Replacing side chains on a minibinder for a DUF305 protein

The target is a DUF305 domain-containing protein from Pseudomonadota: MKFSLFLGAMLWCCTATVSAQHAGHHGATAPPASFIASSDRPYASLADDAMAIMDDGMRRAPTTGDPAHDFMSMMIPHHQGAIDMAKAILVHSNDRELRNLAQGIIVEQQNEINVMRAWLQRYQAAHGARADSTNADTRKDSHATH

The starting binder has 68 residues: MSAKKKETKHFLREMLEKRKKAGETPSDEELREIAELAAIGFGFSPSDPDYDEFIEELLEIAEEVFSS

Co-folded model of the target and the binder:
Amino acid sequence: MKFSLFLGAMLWCCTATVSAQHAGHHGATAPPASFIASSDRPYASLADDAMAIMDDGMRRAPTTGDPAHDFMSMMIPHHQGAIDMAKAILVHSNDRELRNLAQGIIVEQQNEINVMRAWLQRYQAAHGARADSTNADTRKDSHATH
Amino acid sequence: MSAKKKETKHFLREMLEKRKKAGETPSDEELREIAELAAIGFGFSPSDPDYDEFIEELLEIAEEVFSS
């Protein structure tokens, strides 16, 4: 038992850490790199992909502790998830009201993503320059707000 | 070329094939609106330098779907 455990632990630690055991971590497995709206897949599978990509993006969204930044950073992947779900229904349904609603979701939420990205670019340019200075003065960072 | 352009083209084709199967015959104006919707849905903007060229590529897909 002890000898088997030592041998298995060494090989298991190496394989577990390197291979990342994506089969054992369904929620920890990286989501699809991109969303592909294909009607040969069931709607439920497309919706699951949209949610997985959204959840991963929201969980990985950069944070600074500034609520304005953190809101914008997290809302972009959230909106992308809604857009992807709207794409999923557009390849599965011809219901006119549903089609009009889903198309509206795509247009409006993509515009909101564009606004949020532009805001974040200005934020990062301003705070990237200050972060370079504040990296030399890390203690001040907890008190400096503009 | 980009993955977003390929995804956009795939999405547009899927939407148009579904409309074709349903017996719809969208006008040229409607086809352009659908193509621009697909582009918007993948983050393309009229301010992009290659936007008009990309829309024309999307309209070639629409022609392929409705000419077959």

The site spans the target's loop from Ser34 to Ser39, a helical patch bearing Lys87, Leu90 and Val91, loop residue Asn94, and a helical stretch from Arg96 to Asn114. The binder meets it with two helices and their connecting loop. Every structure and outcome here is computed, and no binding has been measured. Each step makes replacements in the incumbent, the best binder so far, and is compared with it.

Step 1. In the binder's first helix, Phe11 packs against target Ala37, Lys87, Leu90 and Val91, while Glu14 touches target Ser38 and Val91 and hydrogen-bonds to Ser39. What does F11W/E14R do?

Result: The pair is strongly disfavored by the calculation. No reliable pose emerges, so crowding by the larger side chains is only a guess.

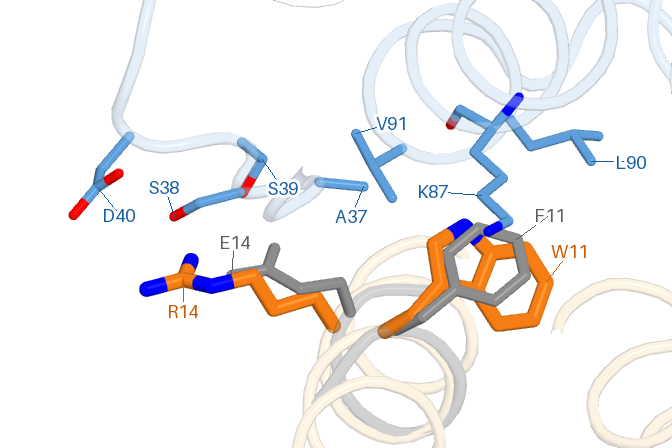
F11W/E14R laid onto the earlier pose near target Ser39, Lys87 and Val91, with old side chains gray, new ones orange and target residues blue. Dashes in these pictures mark polar contacts in a single prediction; only those that persist from model to model count as bonds in the text.

Step 2. Binder Arg19, in the first helix, hydrogen-bonds to target Gln103 and lies against the like-charged Arg99. Binder Phe44, in a loop, has no lasting target contact. How does R19F/F44V fare?

Result: It is far inferior by the score. The binder's placement is uncertain, leaving the cause unresolved.

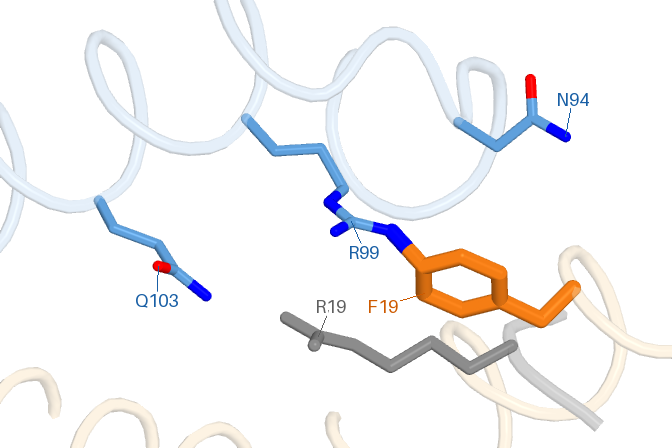
R19F with target Asn94, Arg99 and Gln103.

Step 3. Binder Lys18 lies along target Val91 to Asn94, and Ile40, in the second helix, touches target Gln110. What follows from K18G/I40Y?

Result: The pair is predicted to strengthen binding and becomes the incumbent. Tyr40 packs against target Val107, Gln110 and Asn111 and hydrogen-bonds to Asn111 and Asn114. Gly18 retains a backbone hydrogen bond to target Asn94, which binder Ala22 now touches. A ring tipped with a hydroxyl plausibly suits this mixed greasy and polar surface, though either replacement could contribute.

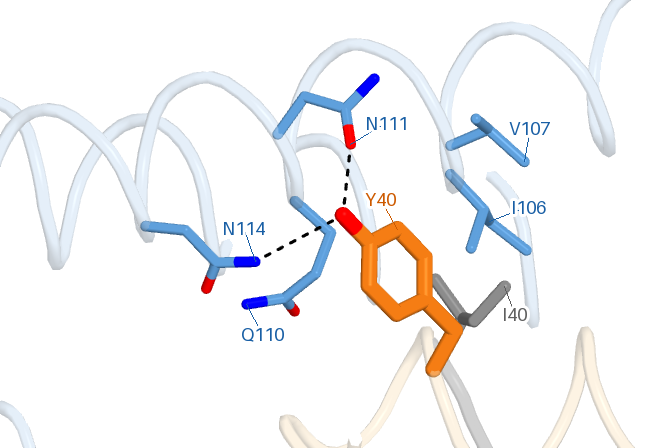
I40Y with target Val107, Gln110, Asn111 and Asn114.

Step 4. Binder Glu7, in the first helix, hydrogen-bonds to target Ser34, and loop residue Glu24 forms a salt bridge with target Arg99. What is the effect of E7D/E24A?

Result: These replacements are predicted to destabilize the complex greatly. Asp7 keeps the hydrogen bond, but Ala24 loses touch with the target. The missing salt bridge is a likely cost, although the shorter Asp7 may also matter.

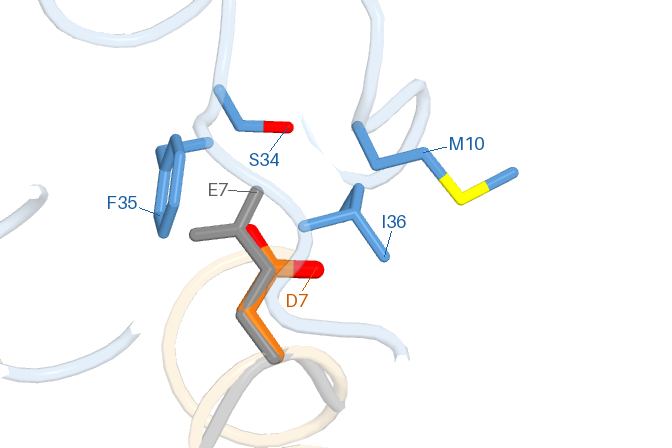
E7D near target Ser34, Phe35 and Ile36, with the old binder laid onto the new pose.

Step 5. Binder Phe42, in the second helix, rests against target Lys87. How does F42D compare?

Result: Superior by the score, it becomes the incumbent. Asp42 forms a salt bridge with the lysine, while binder Gly41 loses its backbone hydrogen bond to it. Pairing the charge apparently outweighs both that bond and the ring's packing.

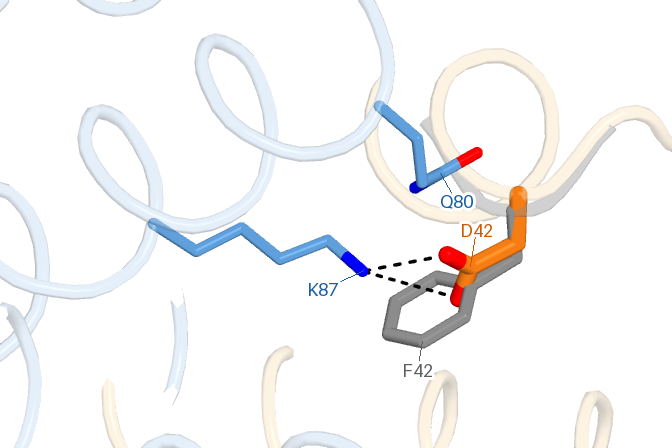
F42D with target Gln80 and Lys87.

Step 6. Binder Arg19 and Glu24 both meet target Arg99, and Arg19 also bonds to Gln103. What happens with R19E/E24D?

Result: The calculation disfavors it. Glu19 now pairs with target Arg99 and Asp24 with Arg96, but the Gln103 bond goes, as do binder His10's contacts with target Ile36 and Ser38. These losses may offset the tidier charge pairing.

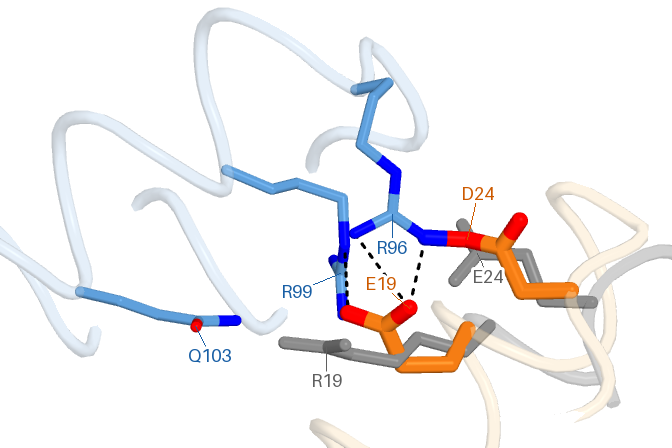
R19E/E24D near target Arg96, Arg99 and Gln103, with the old binder laid onto the new pose.

Step 7. Binder Glu14 hydrogen-bonds to target Ser39, and Leu37, in the second helix, packs against target Gln103 and Ile106. What comes of E14I/L37Q?

Result: Binding is predicted to weaken sharply. Ile14 touches target Ser39 and Val91 without hydrogen bonds, Gln37 shifts to target Val107, and binder Arg19 loses its bond to Gln103. Each replacement may mismatch its surroundings, one removing a polar group and the other adding one.

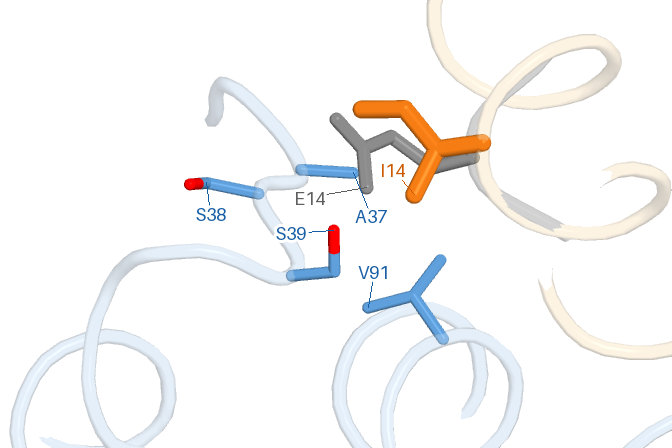
E14I with target Ala37, Ser38, Ser39 and Val91.

Step 8. Binder Met15, in the first helix, touches target Leu90, and Leu37 sits against target Gln103 and Ile106. Where does M15T/L37I stand?

Result: It is about level by the score, and the incumbent stays. Thr15 only grazes target Leu90 and Val91, while Ile37 keeps the leucine's partners and adds Val107. Both may be tolerated, or their effects may cancel.

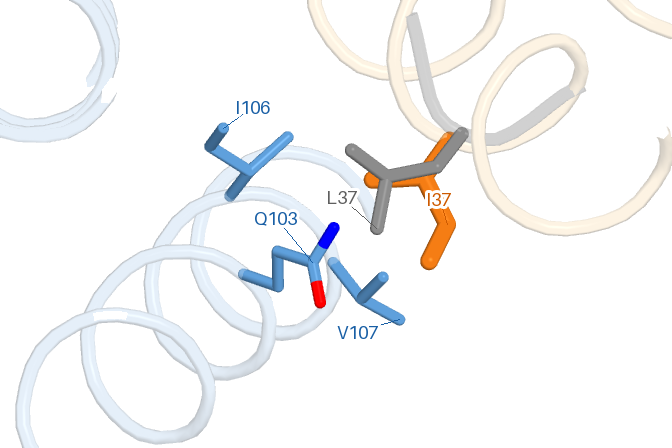
L37I with target Gln103, Ile106 and Val107.

Step 9. Binder Glu7 bonds to target Ser34, and Tyr40 reaches from target Val107 to Asn114. What does E7D/Y40A do?

Result: It is expected to hurt badly. Asp7 merely brushes the target loop, and Ala40 hardly reaches target Gln110. Both positions lose their hydrogen bonds, so both may share the cost.

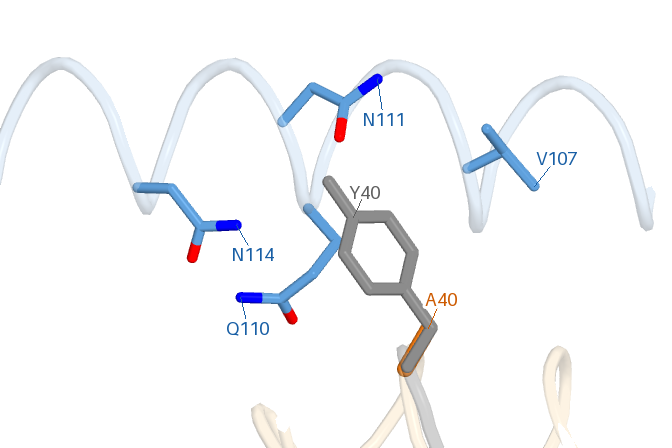
Y40A with target Val107, Gln110, Asn111 and Asn114.

Step 10. Binder Leu37 packs against target Gln103 and Ile106. How does L37A fare alone?

Result: The replacement is predicted to destabilize the complex. The alanine makes no lasting contact, and binder Arg19 loses its bond to target Gln103. This position seems to need nonpolar bulk, which leucine or isoleucine supplies.

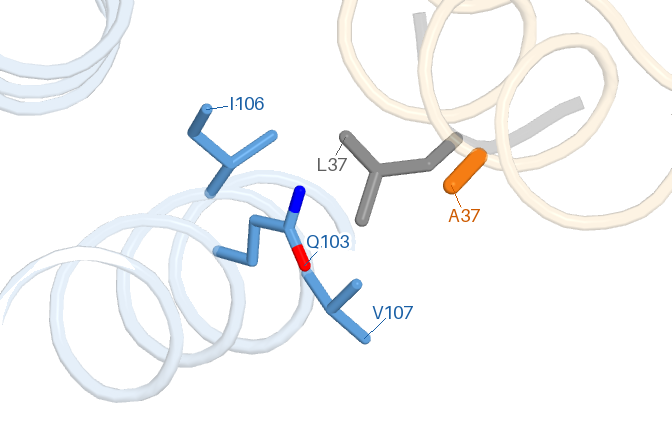
L37A with target Gln103, Ile106 and Val107.

Step 11. Binder Gly18 bonds through its backbone to target Asn94, and Tyr40 bonds to target Asn111 and Asn114. What follows from G18K/Y40S?

Result: The variant is inferior by the score. Lys18 again lies along target Val91 to Asn94, but Ser40 scarcely touches target Gln110. Serine is probably too short to stand in for tyrosine, though the lysine's share is unknown.

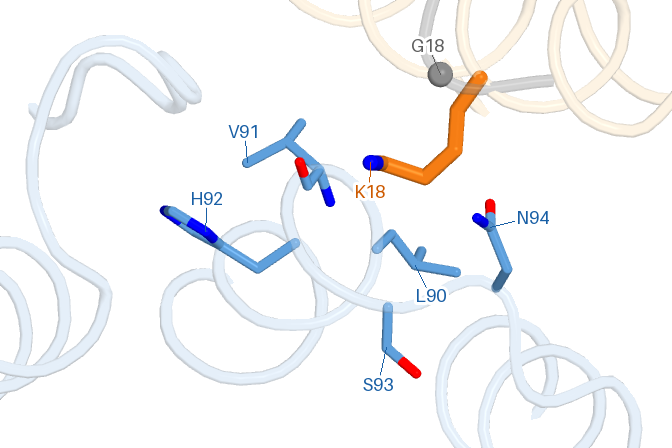
G18K with target Leu90 through Asn94.

Step 12. Binder His10, in the first helix, touches target Ile36 and hydrogen-bonds to Ser38, while Tyr40 covers target Val107, Gln110 and Asn111. What is the effect of H10E/Y40L?

Result: The calculation heavily disfavors the pair. Glu10 only skims target Ile36, and Leu40 packs against Val107 and Gln110 without bonding to the target's asparagines. Losing those bonds may matter, as may the new charge at position 10.

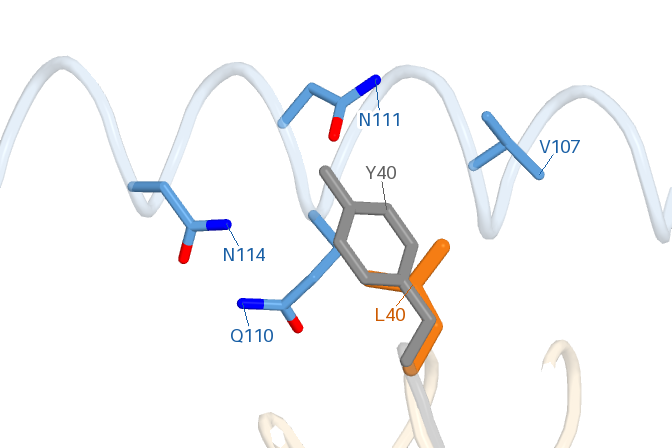
Y40L with target Val107, Gln110, Asn111 and Asn114.

Step 13. Binder His10 meets target Ile36 and Ser38, while Gly41, in the second helix, lightly brushes target Ile83, Ile106 and Gln110. How does H10L/G41A compare?

Result: The pair is predicted to stabilize the complex and becomes the incumbent. Ala41 packs against target Lys87 and Ile106, Leu10 grazes the target loop, and binder Phe11 gains contact with target Ala37. The added methyl may fill a gap and steady the helix, but its effect is not isolated. The histidine's hydrogen bond appears dispensable.

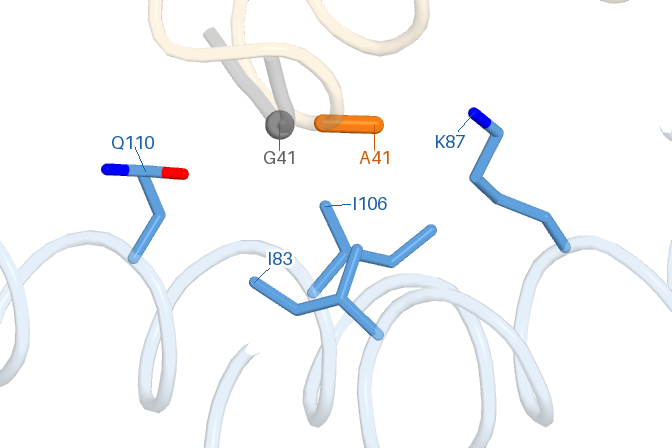
G41A with target Ile83, Lys87, Ile106 and Gln110.

Step 14. Binder Phe11 packs against target Ala37, Lys87, Leu90 and Val91, and Leu37 against target Gln103 and Ile106. What happens with F11P/L37Q?

Result: A large weakening of binding is predicted, with no dependable pose. Proline may disrupt the first helix, and glutamine may suit its partly nonpolar surroundings poorly.

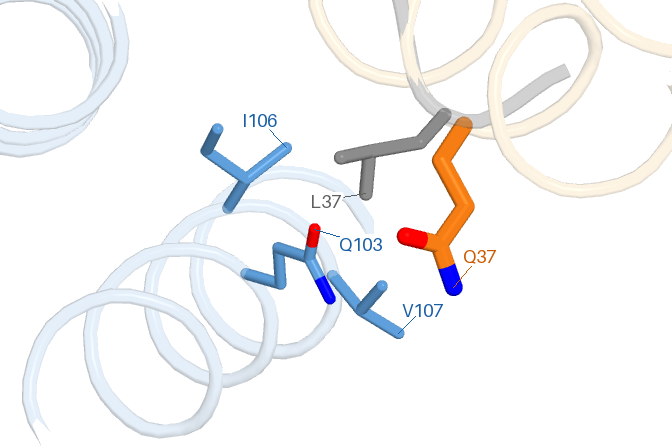
L37Q laid onto the earlier pose near target Gln103, Ile106 and Val107.

Step 15. Binder Arg19 bonds to target Gln103 beside Arg99, and Tyr40 bonds to target Asn111 and Asn114. What comes of R19W/Y40T?

Result: It is expected to hurt. Trp19 touches just target Arg99 and Thr40 just target Gln110. The hydrogen bonds lost at both positions are a plausible cause.

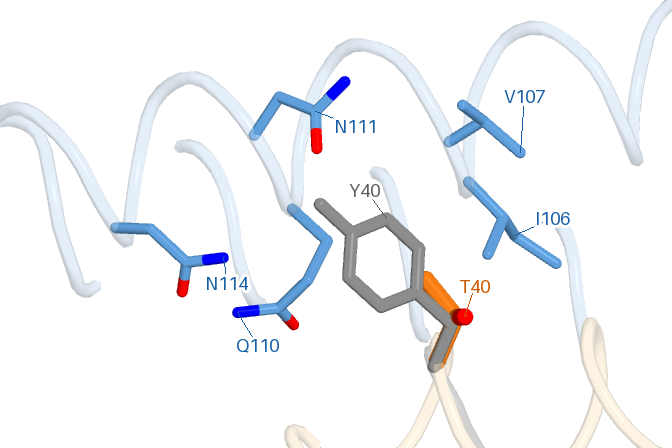
Y40T with target Val107, Gln110, Asn111 and Asn114.

Step 16. Binder Phe11 sits among target Ala37, Lys87, Leu90 and Val91. What does F11Y do?

Result: This replacement is disfavored by the calculation. Tyr11 keeps only target Lys87 and Val91, and binder Ala41 loses contact with Lys87. The largely nonpolar pocket probably has little room for an added hydroxyl, which also fits the outcome with the bulkier tryptophan.

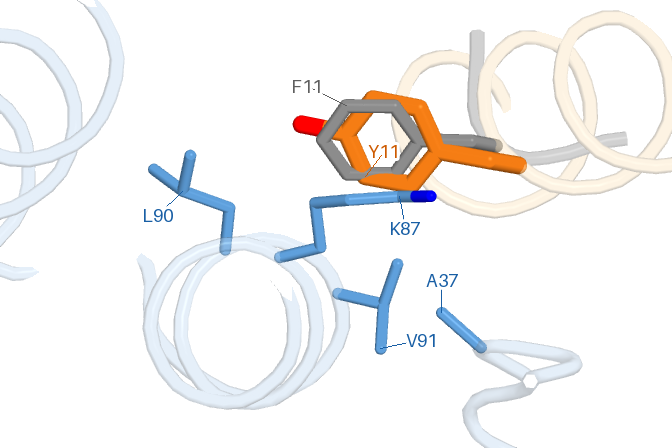
F11Y with target Ala37, Lys87, Leu90 and Val91.

The best design overall carries H10L/K18G/I40Y/G41A/F42D. It is far superior to the start by the score, and its interface is predicted with confidence: MSAKKKETKLFLREMLEGRKKAGETPSDEELREIAELAAYADGFSPSDPDYDEFIEELLEIAEEVFSS

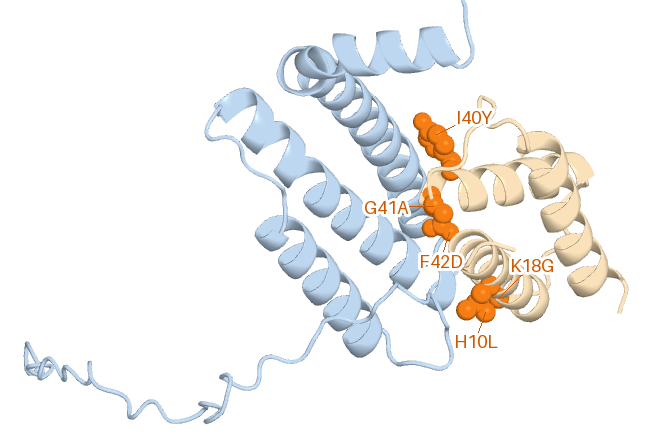
The whole final complex, with the target pale blue, the binder pale orange and side chains that differ from the start as orange spheres.

Against this target, the predictions favor phenylalanine at binder position 11, beside target Leu90 and Val91, and leucine or isoleucine at 37, against target Gln103 and Ile106. They favor aspartate at 42 to pair with target Lys87. Evidence from paired replacements supports tyrosine at 40, reaching target Asn111 and Asn114, and small residues at 18 and 41. It also supports keeping binder Glu7, Glu14, Arg19 and Glu24, the polar partners of target Ser34, Ser39, Gln103 and Arg99 respectively. The predictions argue against enlarging the ring or placing proline at 11, making 37 small or polar, shortening 40, and trading an existing network of contacts for extra salt bridges.